Researcher: The surface this nanobody covers is mostly helical, with a short loop at one edge. Acidic side chains line one part of it, and a lysine and several hydrophobic residues make up much of the rest. It belongs to a carrier domain-containing protein from Planctomycetia. Here are the two starting sequences, each numbered straight along its chain rather than by an antibody scheme.
Target: MNVLIEILNEILDDAGRETVSVLSPNLRLKEDLGMDSLEMAVLTVKLEAMTGVDVFANGVVRTIGEIQEQLSA
Starting nanobody: EVQLVESGGGVVQPGGSLRLSCAASGSISGAVYIAWYRQAPGKQRELVALITSSGGTISADSVKGRFTISRVNAKDTVYLQMNSLRPEDTALYYCYMSRYLRGVTSRYWGQGTLVTVSS

This is the structural model for those sequences.
């Protein structure tokens, strides 16, 4: 079960942007997915609600791979 | 099922103020956040502000210091106070709720209320 792609696609879809079918670990939240600071805060809030994990607890997160590492820990 | 109904849109001069209201009917149990989005003609929809179930608020940089989102506990009503309005704030403003309950995510959109800022 990959909750991350579900949450990201909800955020993208809500902004009227094209969703993704595959999450590459190198994808950058700002530069590749076009997320601004508020959308990154939404991602944090949704992930914590659904998984219990605050993915920014240990520092700056820039890529999908860094989020995946936090969810695996 | 949740229904969201916006009100308070209208025509206002630059520098003016408006207060948008969003009334939620139905169960808000499991709400993760309630937010305002806006969409101007020819532009992508953008997230403007949100308020979490714990009462935390966050606003987009473009409206920070001018727009304030708030919530009234007893009425399941969310407000967007818009001050120092500019022509670029002209858009259709949507109320939105993200909900997560028993492993199921849901998203609810209002019909939108039009805000026009023009001289």
């Amino acid at each position: 079960m990959n909750v991350l792609i579900e949450i990201l696609n909800e955020i993208l879809d809500d902004a009227g942007r094209e969703t993704v079918s595959v999450l590459s670990p190198n994808l950058r939240l700002k530069e590749d997915l076009g997320m601004d600071s508020l959308e990154m805060a939404v991602l944090t809030v949704k992930l914590e609600a659904m998984t219990g994990v605050d993915v920014f607890a240990n520092g700056v997160v820039r890529t999908i791979g860094e989020i995946q590492e936090q969810l695996s820990a | 099922e949740v229904q969201l109904v916006e009100s308070g849109g209208g025509v206002v001069q630059p520098g003016g103020s408006l207060r948008l209201s969003c009334a939620a009917s139905g169960s808000i149990s499991g709400a993760v956040y309630i937010a305002w989005y806006r969409q101007a003609p020819g532009k992508q929809r953008e997230l403007v502000a949100l308020i979490t179930s714990s009462g935390g608020t966050i606003s987009a940089d473009s409206v920070k210091g001018r727009f304030t989102i708030s919530r009234v506990n007893a009425k399941d009503t969310v407000y967007l106070q818009m001050n120092s309005l500019r022509p670029e704030d002209t858009a259709l403003y949507y109320c939105y709720m993200s909900r997560y309950l028993r492993g199921v995510t849901s998203r609810y959109w209002g019909q939108g209320t039009l805000v026009t800022v023009s001289s």

Modeller: Everything here is computed, not measured: the complexes are predicted structures, and binding is judged from how their interfaces score. In the starting model, the binder's Tyr96 and Arg107 meet the target's acidic residues, with Arg107 forming salt bridges to Asp13 and Asp14. Binder Leu50 and Ile58 rest on target Leu38, Tyr33 lies over Val42 and Lys46, and Tyr100 covers Ala49 and Met50. Ser98 hydrogen-bonds to Lys46.

Researcher: Start with binder Thr105, in CDR3. Predict the direction in which histidine in place of Thr105 shifts affinity for the target.

Modeller: Downward; predicted affinity drops. Thr105 hydrogen-bonds to target Glu10 and rests on Met50. His105 keeps the Glu10 bond and adds one to Lys46, but leaves Met50. Losing that hydrophobic contact may cost more than the extra polar one returns. The starting design remains the working design.

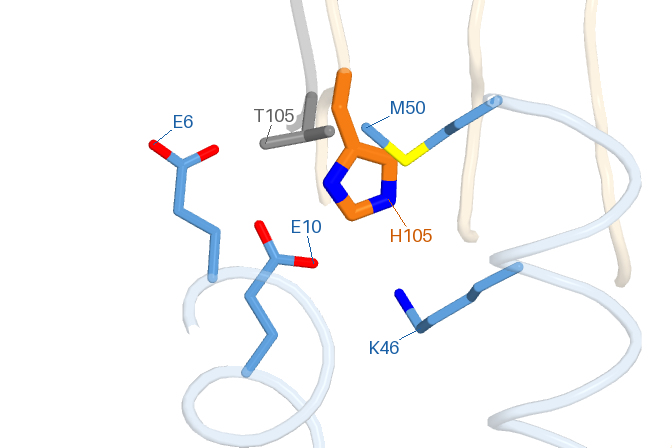
Histidine in place of binder Thr105, with target residues Glu6, Glu10, Lys46 and Met50; the old side chain is gray, the new one orange and the target's residues blue. These views use one predicted model apiece and draw its polar contacts as dashes; the description keeps to bonds found in a majority of the models.

Researcher: Next, CDR2. If you tried isoleucine in place of Ser59 in the binder, what outcome for binding would you anticipate?

Modeller: Essentially no change, by the prediction. Ser59 only grazes target Leu38, and so does Ile59. Nearby, Ile58 gains contact with Ala41 while Val32 loses Val45. The larger hydrophobic side chain probably finds too little surface here to matter. The working design stays as it was.

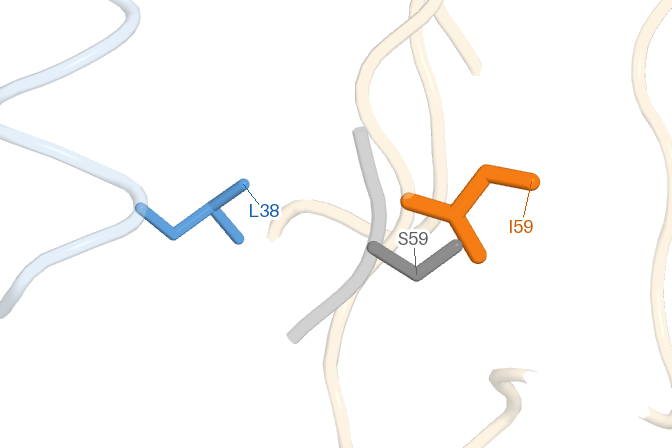
Isoleucine in place of binder Ser59, with target residue Leu38.

Researcher: Back to CDR3, where Ser98 bonds to Lys46. Is threonine in place of Ser98 a gain-of-affinity substitution?

Modeller: No, it is predicted to reduce affinity. Thr98 loses the hydrogen bond and has only slight contact with Lys46. Threonine also carries a hydroxyl, but in this model its extra methyl group seems not to make up for the lost bond. Ser98 stays.

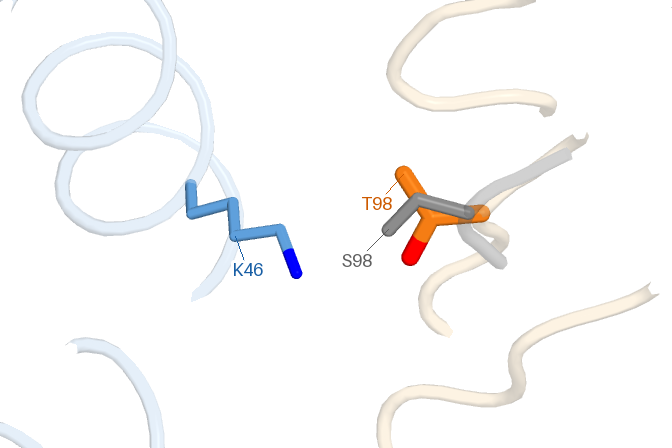
Threonine in place of binder Ser98, with target residue Lys46.

Researcher: What about a much larger side chain there? Does tyrosine in place of Ser98 confer improved recognition of the target?

Modeller: Yes, predicted recognition improves. Tyr98 gives up serine's bond to Lys46, but hydrogen-bonds to Glu10 and lies against both Glu10 and Lys46. Val32 and Thr52 each lose contact with Val45, so the gain is not free. A broad aromatic ring that can also hydrogen-bond plausibly suits this spot better than a small hydroxyl side chain. Tyr98 enters the working design.

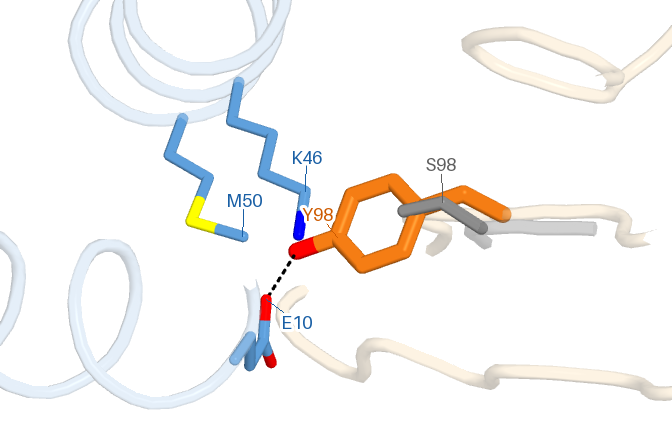
Tyrosine in place of binder Ser98, with target residues Glu10, Lys46 and Met50.

Researcher: With Tyr98 in place, turn to its CDR3 neighbour Tyr96, at the acidic edge. Predict the direction in which asparagine in place of Tyr96 shifts affinity.

Modeller: Downward; affinity is expected to drop. Tyr96 hydrogen-bonds to target Asp14 and rests on it, whereas Asn96 makes no lasting contact with the target. Leu50 also loses Leu38, and Tyr98 no longer lies against Glu10. Asparagine is polar but smaller and has no ring, which may be why it cannot replace tyrosine. Tyr96 is kept.

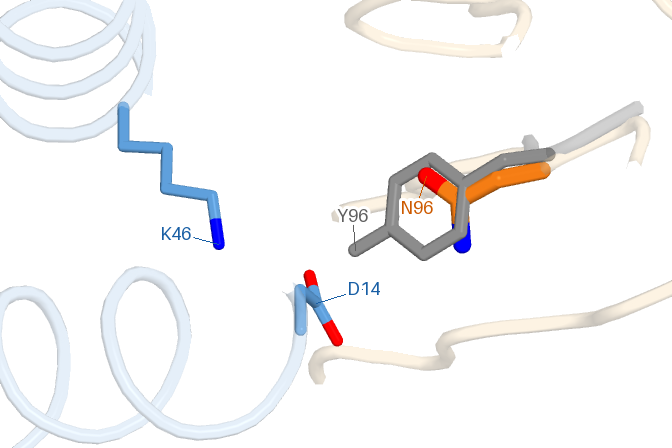
Asparagine in place of binder Tyr96, with target residues Asp14 and Lys46.

Researcher: Now CDR2 again. If you tried aspartate in place of Ile58, what outcome for binding would you anticipate?

Modeller: An improvement, according to the model. Ile58 rests on target Leu38, and Asp58 still does. Val32 regains Val45. Those contacts hardly explain the gain, since no new partner for the negative charge appears. Asp58 joins Tyr98 in the working design.

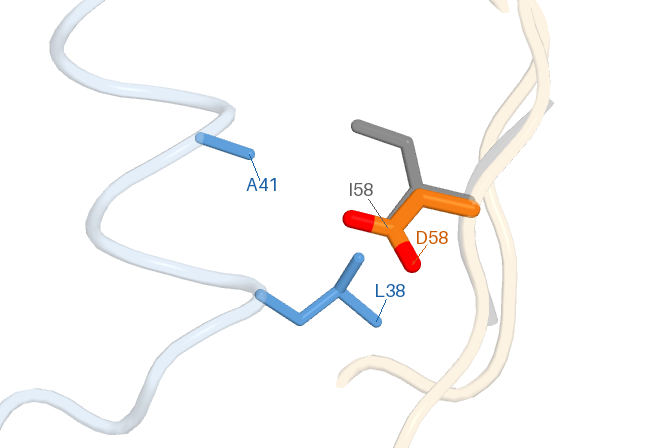
Aspartate in place of binder Ile58, with target residues Leu38 and Ala41.

Researcher: Return to position 98 with that design. Is tryptophan in place of Tyr98 a gain-of-affinity substitution?

Modeller: Yes, predicted affinity improves. Trp98 keeps the hydrogen bond to Glu10 and the contact with Lys46. It no longer lies against Glu10, but reaches Met50 instead, while Val32 again loses Val45. The larger aromatic surface, now touching a hydrophobic residue, is a likely reason. The working design now carries Trp98 and Asp58.

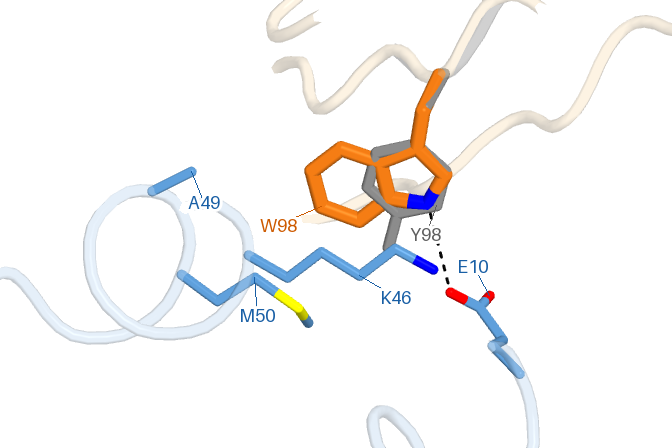
Tryptophan in place of binder Tyr98, with target residues Glu10, Lys46, Ala49 and Met50.

Researcher: Does valine in place of Ala31, in CDR1, confer improved recognition of the target?

Modeller: No; recognition is predicted to be unaffected. Neither Ala31 nor Val31 makes a lasting contact with the target, so a slightly larger hydrophobic side chain probably has nothing to act on. Ala31 stays.

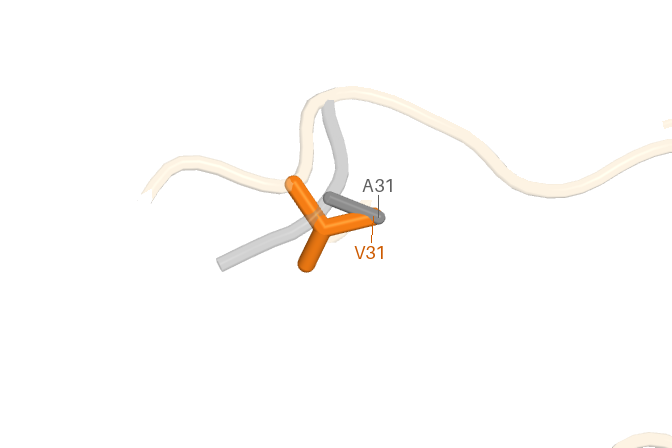
Valine in place of binder Ala31, where no target residue is close enough to be drawn.

Researcher: Tyr33, also in CDR1, lies over Val42 and Lys46. Predict the direction in which glutamate in place of Tyr33 shifts affinity, given the lysine.

Modeller: Downward; the model expects affinity to drop. Glu33 does form a salt bridge with Lys46 and still touches Val42. Val32 and Thr52 gain Val45, and Leu50 gains Val42, but Thr105 loses its bond to Glu10. A charge set against hydrophobic Val42 may cost more than the salt bridge gives. Tyr33 remains.

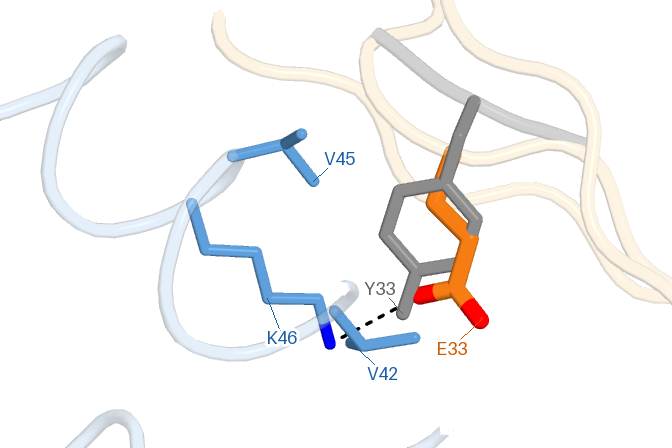
Glutamate in place of binder Tyr33, with target residues Val42, Val45 and Lys46.

Researcher: Now Arg107, in CDR3. If you tried aspartate in place of Arg107, what outcome for binding would you anticipate?

Modeller: A decline, and a large one by prediction. Arg107 has salt bridges to Asp13 and Asp14 and rests on Glu10. Asp107 loses all of these and puts a negative charge close to Asp14. Gln44 also loses Arg17, and Arg45 loses Ala15 and its bond to the backbone of Asp14. Repulsion in place of attraction is the probable cause. Arg107 stays.

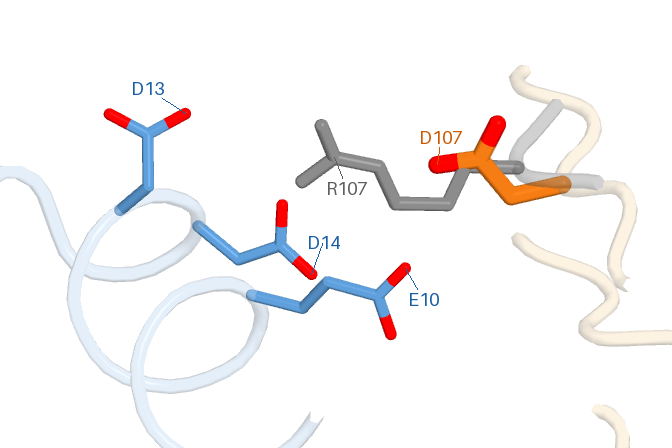
Aspartate in place of binder Arg107, with target residues Glu10, Asp13 and Asp14.

Researcher: Position 98 sits between an acid and a lysine. Is aspartate in place of Trp98 a gain-of-affinity substitution?

Modeller: No, it sharply reduces predicted affinity. Asp98 forms a salt bridge with Lys46, but it sits near Glu10, which has the same charge, and loses Met50. Val32 gains Val45 and Lys46. Against that, Tyr96 no longer rests on Asp14, Arg45 loses its bond to Asp14's backbone, and Thr105 loses Glu10. One salt bridge seems unable to offset the lost aromatic surface and the nearby like charge. Trp98 is retained.

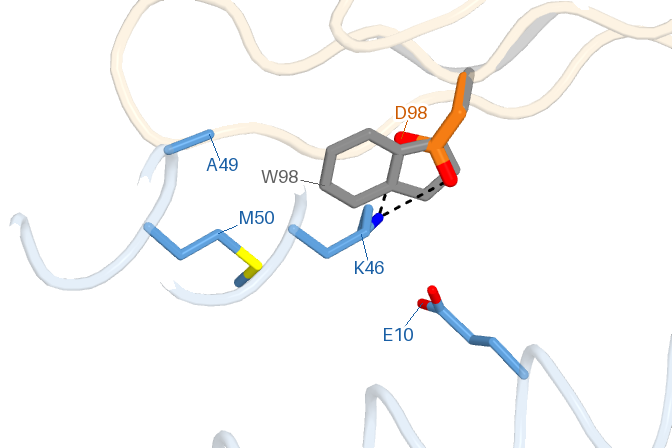
Aspartate in place of binder Trp98, with target residues Glu10, Lys46, Ala49 and Met50.

Researcher: Does aspartate in place of Tyr96 confer improved recognition of the target?

Modeller: No, recognition is predicted to worsen greatly. Asp96 keeps neither of tyrosine's contacts with Asp14. Arg107 gains a salt bridge with Glu10, Val32 gains Val45 and Leu50 gains Val42, yet Trp98 loses its bond to Glu10, Gln44 loses Arg17 and Arg45 loses Ala15. Asparagine also lost Asp14 here; a negative charge beside an acidic patch probably adds to the harm. Tyr96 stays.

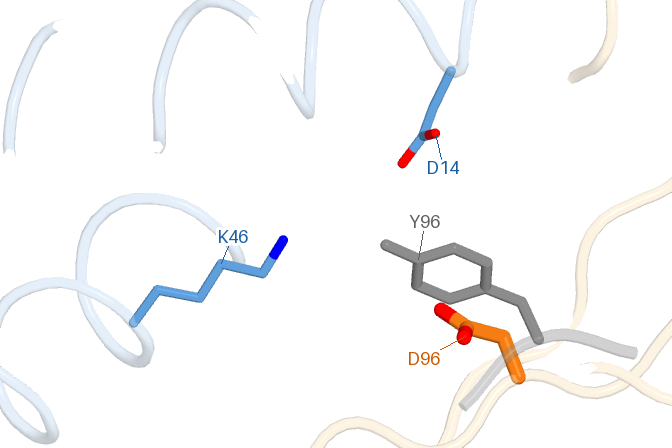
Aspartate in place of binder Tyr96, with target residues Asp14 and Lys46.

Researcher: Leu50, in CDR2, rests on target Leu38. Predict the direction in which asparagine in place of Leu50 shifts affinity.

Modeller: Downward, with a large drop in predicted affinity. The model does not settle on a binding arrangement it can trust, so Asn50's contacts cannot be read. A polar amide facing hydrophobic Leu38 is a plausible reason. Leu50 remains.

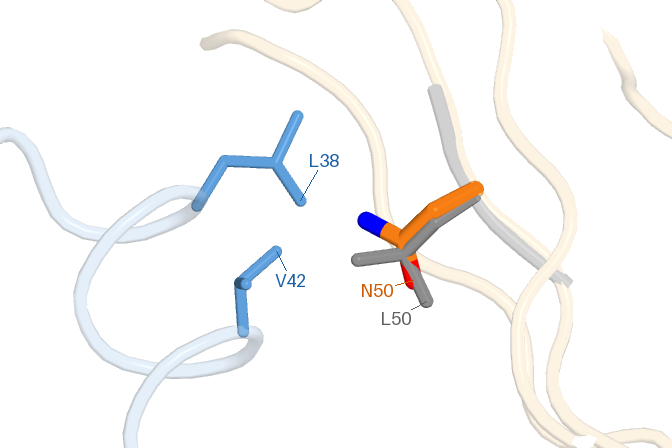
Asparagine in place of binder Leu50, laid onto the earlier design's pose, with target residues Leu38 and Val42.

Researcher: Back to position 33, this time without a charge. If you tried isoleucine in place of Tyr33, what outcome for binding would you anticipate?

Modeller: Essentially no change is predicted. Ile33 still touches Val42 and Lys46 and adds Val45, which Thr52 also gains. Thr105 loses its bond to Glu10, as it did with Glu33. An uncharged, hydrophobic side chain seems acceptable here, aromatic or not. The working design keeps Tyr33.

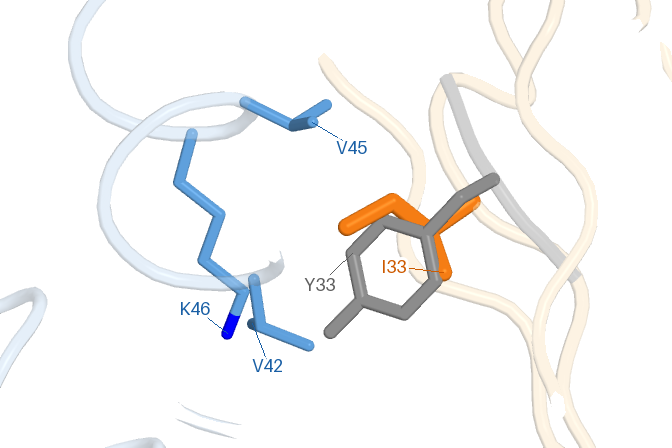
Isoleucine in place of binder Tyr33, with target residues Val42, Val45 and Lys46.

Researcher: And Leu50 again: is alanine in place of Leu50 a gain-of-affinity substitution?

Modeller: No, affinity is predicted to be unchanged. Ala50 has only marginal contact with Leu38 and Val42. Since alanine is tolerated and asparagine is not, polarity probably matters more here than lost size. Leu50 is kept.

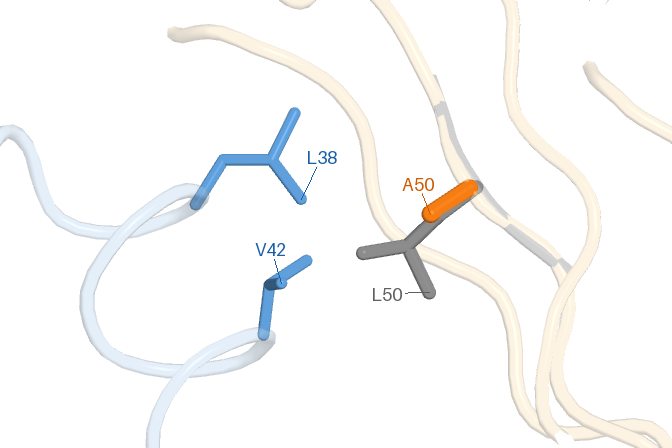
Alanine in place of binder Leu50, with target residues Leu38 and Val42.

Researcher: Does serine in place of Trp98, the starting residue, confer improved recognition now that Asp58 is present?

Modeller: No, predicted recognition worsens greatly. Ser98 regains its hydrogen bond to Lys46, but the bond to Glu10 and the contact with Met50 disappear. Val32 gains Val45. The small side chain likely leaves too much of this surface uncovered. Trp98 stays.

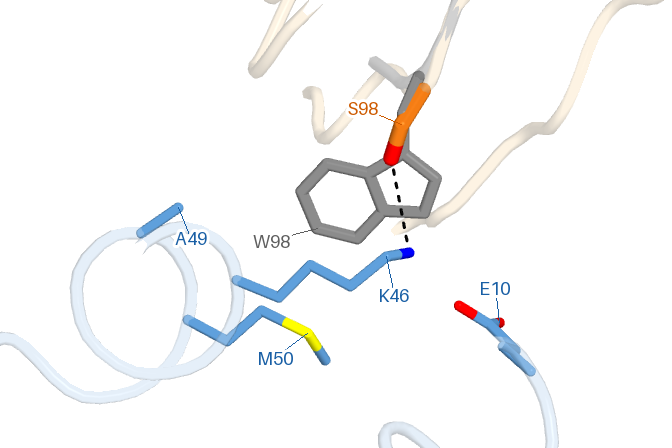
Serine in place of binder Trp98, with target residues Glu10, Lys46, Ala49 and Met50.

Researcher: Then test whether the charge at 58 matters. Predict the direction in which alanine in place of Asp58 shifts affinity.

Modeller: Neither direction; affinity is likely unchanged in the model. Asp58 rests on Leu38, while Ala58 just brushes it. The negative charge therefore seems unnecessary, and the earlier gain may owe more to removing isoleucine than to adding aspartate. Asp58 remains.

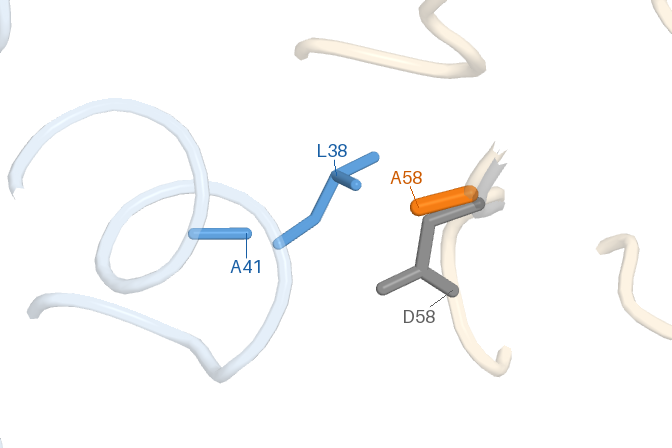
Alanine in place of binder Asp58, with target residues Leu38 and Ala41.

Researcher: Tyr100, in CDR3, covers Ala49 and Met50. If you tried valine in place of Tyr100, what outcome for binding would you anticipate?

Modeller: Essentially no change, as computed. Val100 keeps Met50 but loses Ala49, which Trp98 then touches. A smaller hydrophobic side chain is apparently enough, perhaps because its neighbour covers the gap. Tyr100 stays.

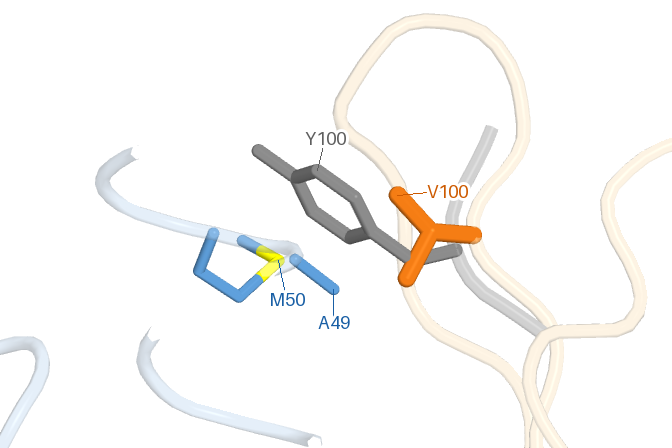
Valine in place of binder Tyr100, with target residues Ala49 and Met50.

Researcher: Tryptophan helped at 98. Is tryptophan in place of Tyr96 a gain-of-affinity substitution too?

Modeller: No, it greatly reduces predicted affinity. Trp96 still rests on Asp14 but loses the hydrogen bond to it. An aromatic ring alone therefore seems insufficient; tyrosine's hydroxyl probably matters here. Tyr96 stays.

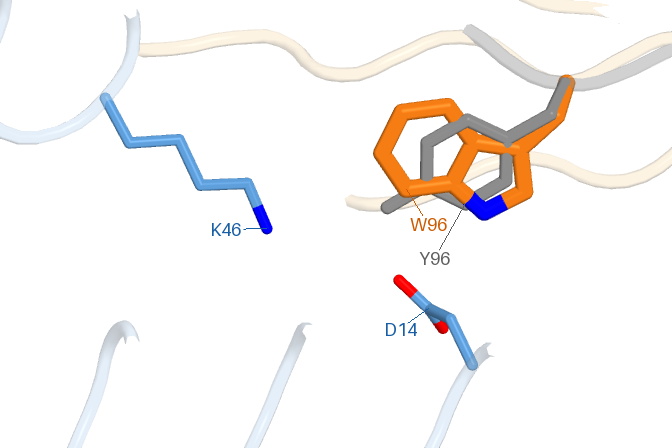
Tryptophan in place of binder Tyr96, with target residues Asp14 and Lys46.

Researcher: Which design is the overall best, then?

Modeller: The one carrying Trp98 and Asp58, with every other residue as it was at the start. It is predicted to be far better than the starting design, though whether it really binds is unknown.
Best design: EVQLVESGGGVVQPGGSLRLSCAASGSISGAVYIAWYRQAPGKQRELVALITSSGGTDSADSVKGRFTISRVNAKDTVYLQMNSLRPEDTALYYCYMWRYLRGVTSRYWGQGTLVTVSS

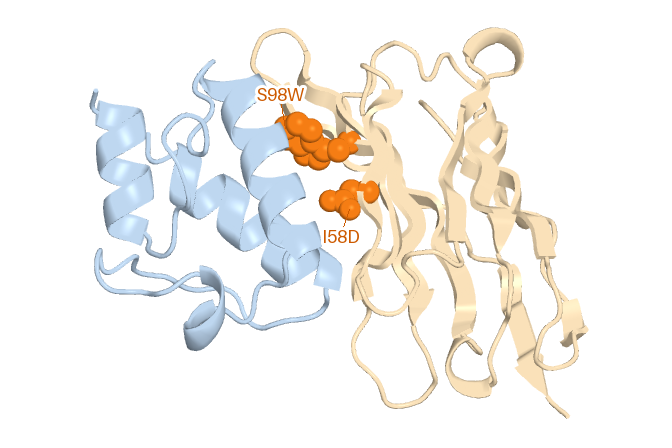
The whole complex, with the target in pale blue, the binder in pale orange and the side chains that differ from the start as orange spheres.

Researcher: So what does this target want from a binder?

Modeller: The predictions favor a large aromatic side chain at 98, able to hydrogen-bond to Glu10 while covering Lys46. Tryptophan ranks above tyrosine, and serine, threonine and aspartate fall behind. At 96 they favor tyrosine, which pairs a ring with a hydrogen bond to Asp14; asparagine, aspartate and tryptophan all lose ground. Position 107 favors arginine's positive charge against Asp13 and Asp14, and aspartate there is strongly disfavored.

Near Leu38 and Val42, the model favors uncharged, nonpolar side chains at 33 and 50. Tyrosine or isoleucine serves at 33, and leucine or alanine at 50; glutamate at 33 and asparagine at 50 are best avoided. Position 58 does not follow that pattern: aspartate beats isoleucine, yet alanine matches aspartate, and the contacts do not settle why. Position 100 accepts tyrosine or valine, and threonine is preferred to histidine at 105. Above all, avoid adding negative charge beside Glu10, Asp13 and Asp14, and do not count on a salt bridge to Lys46 to pay for lost aromatic or hydrophobic contact.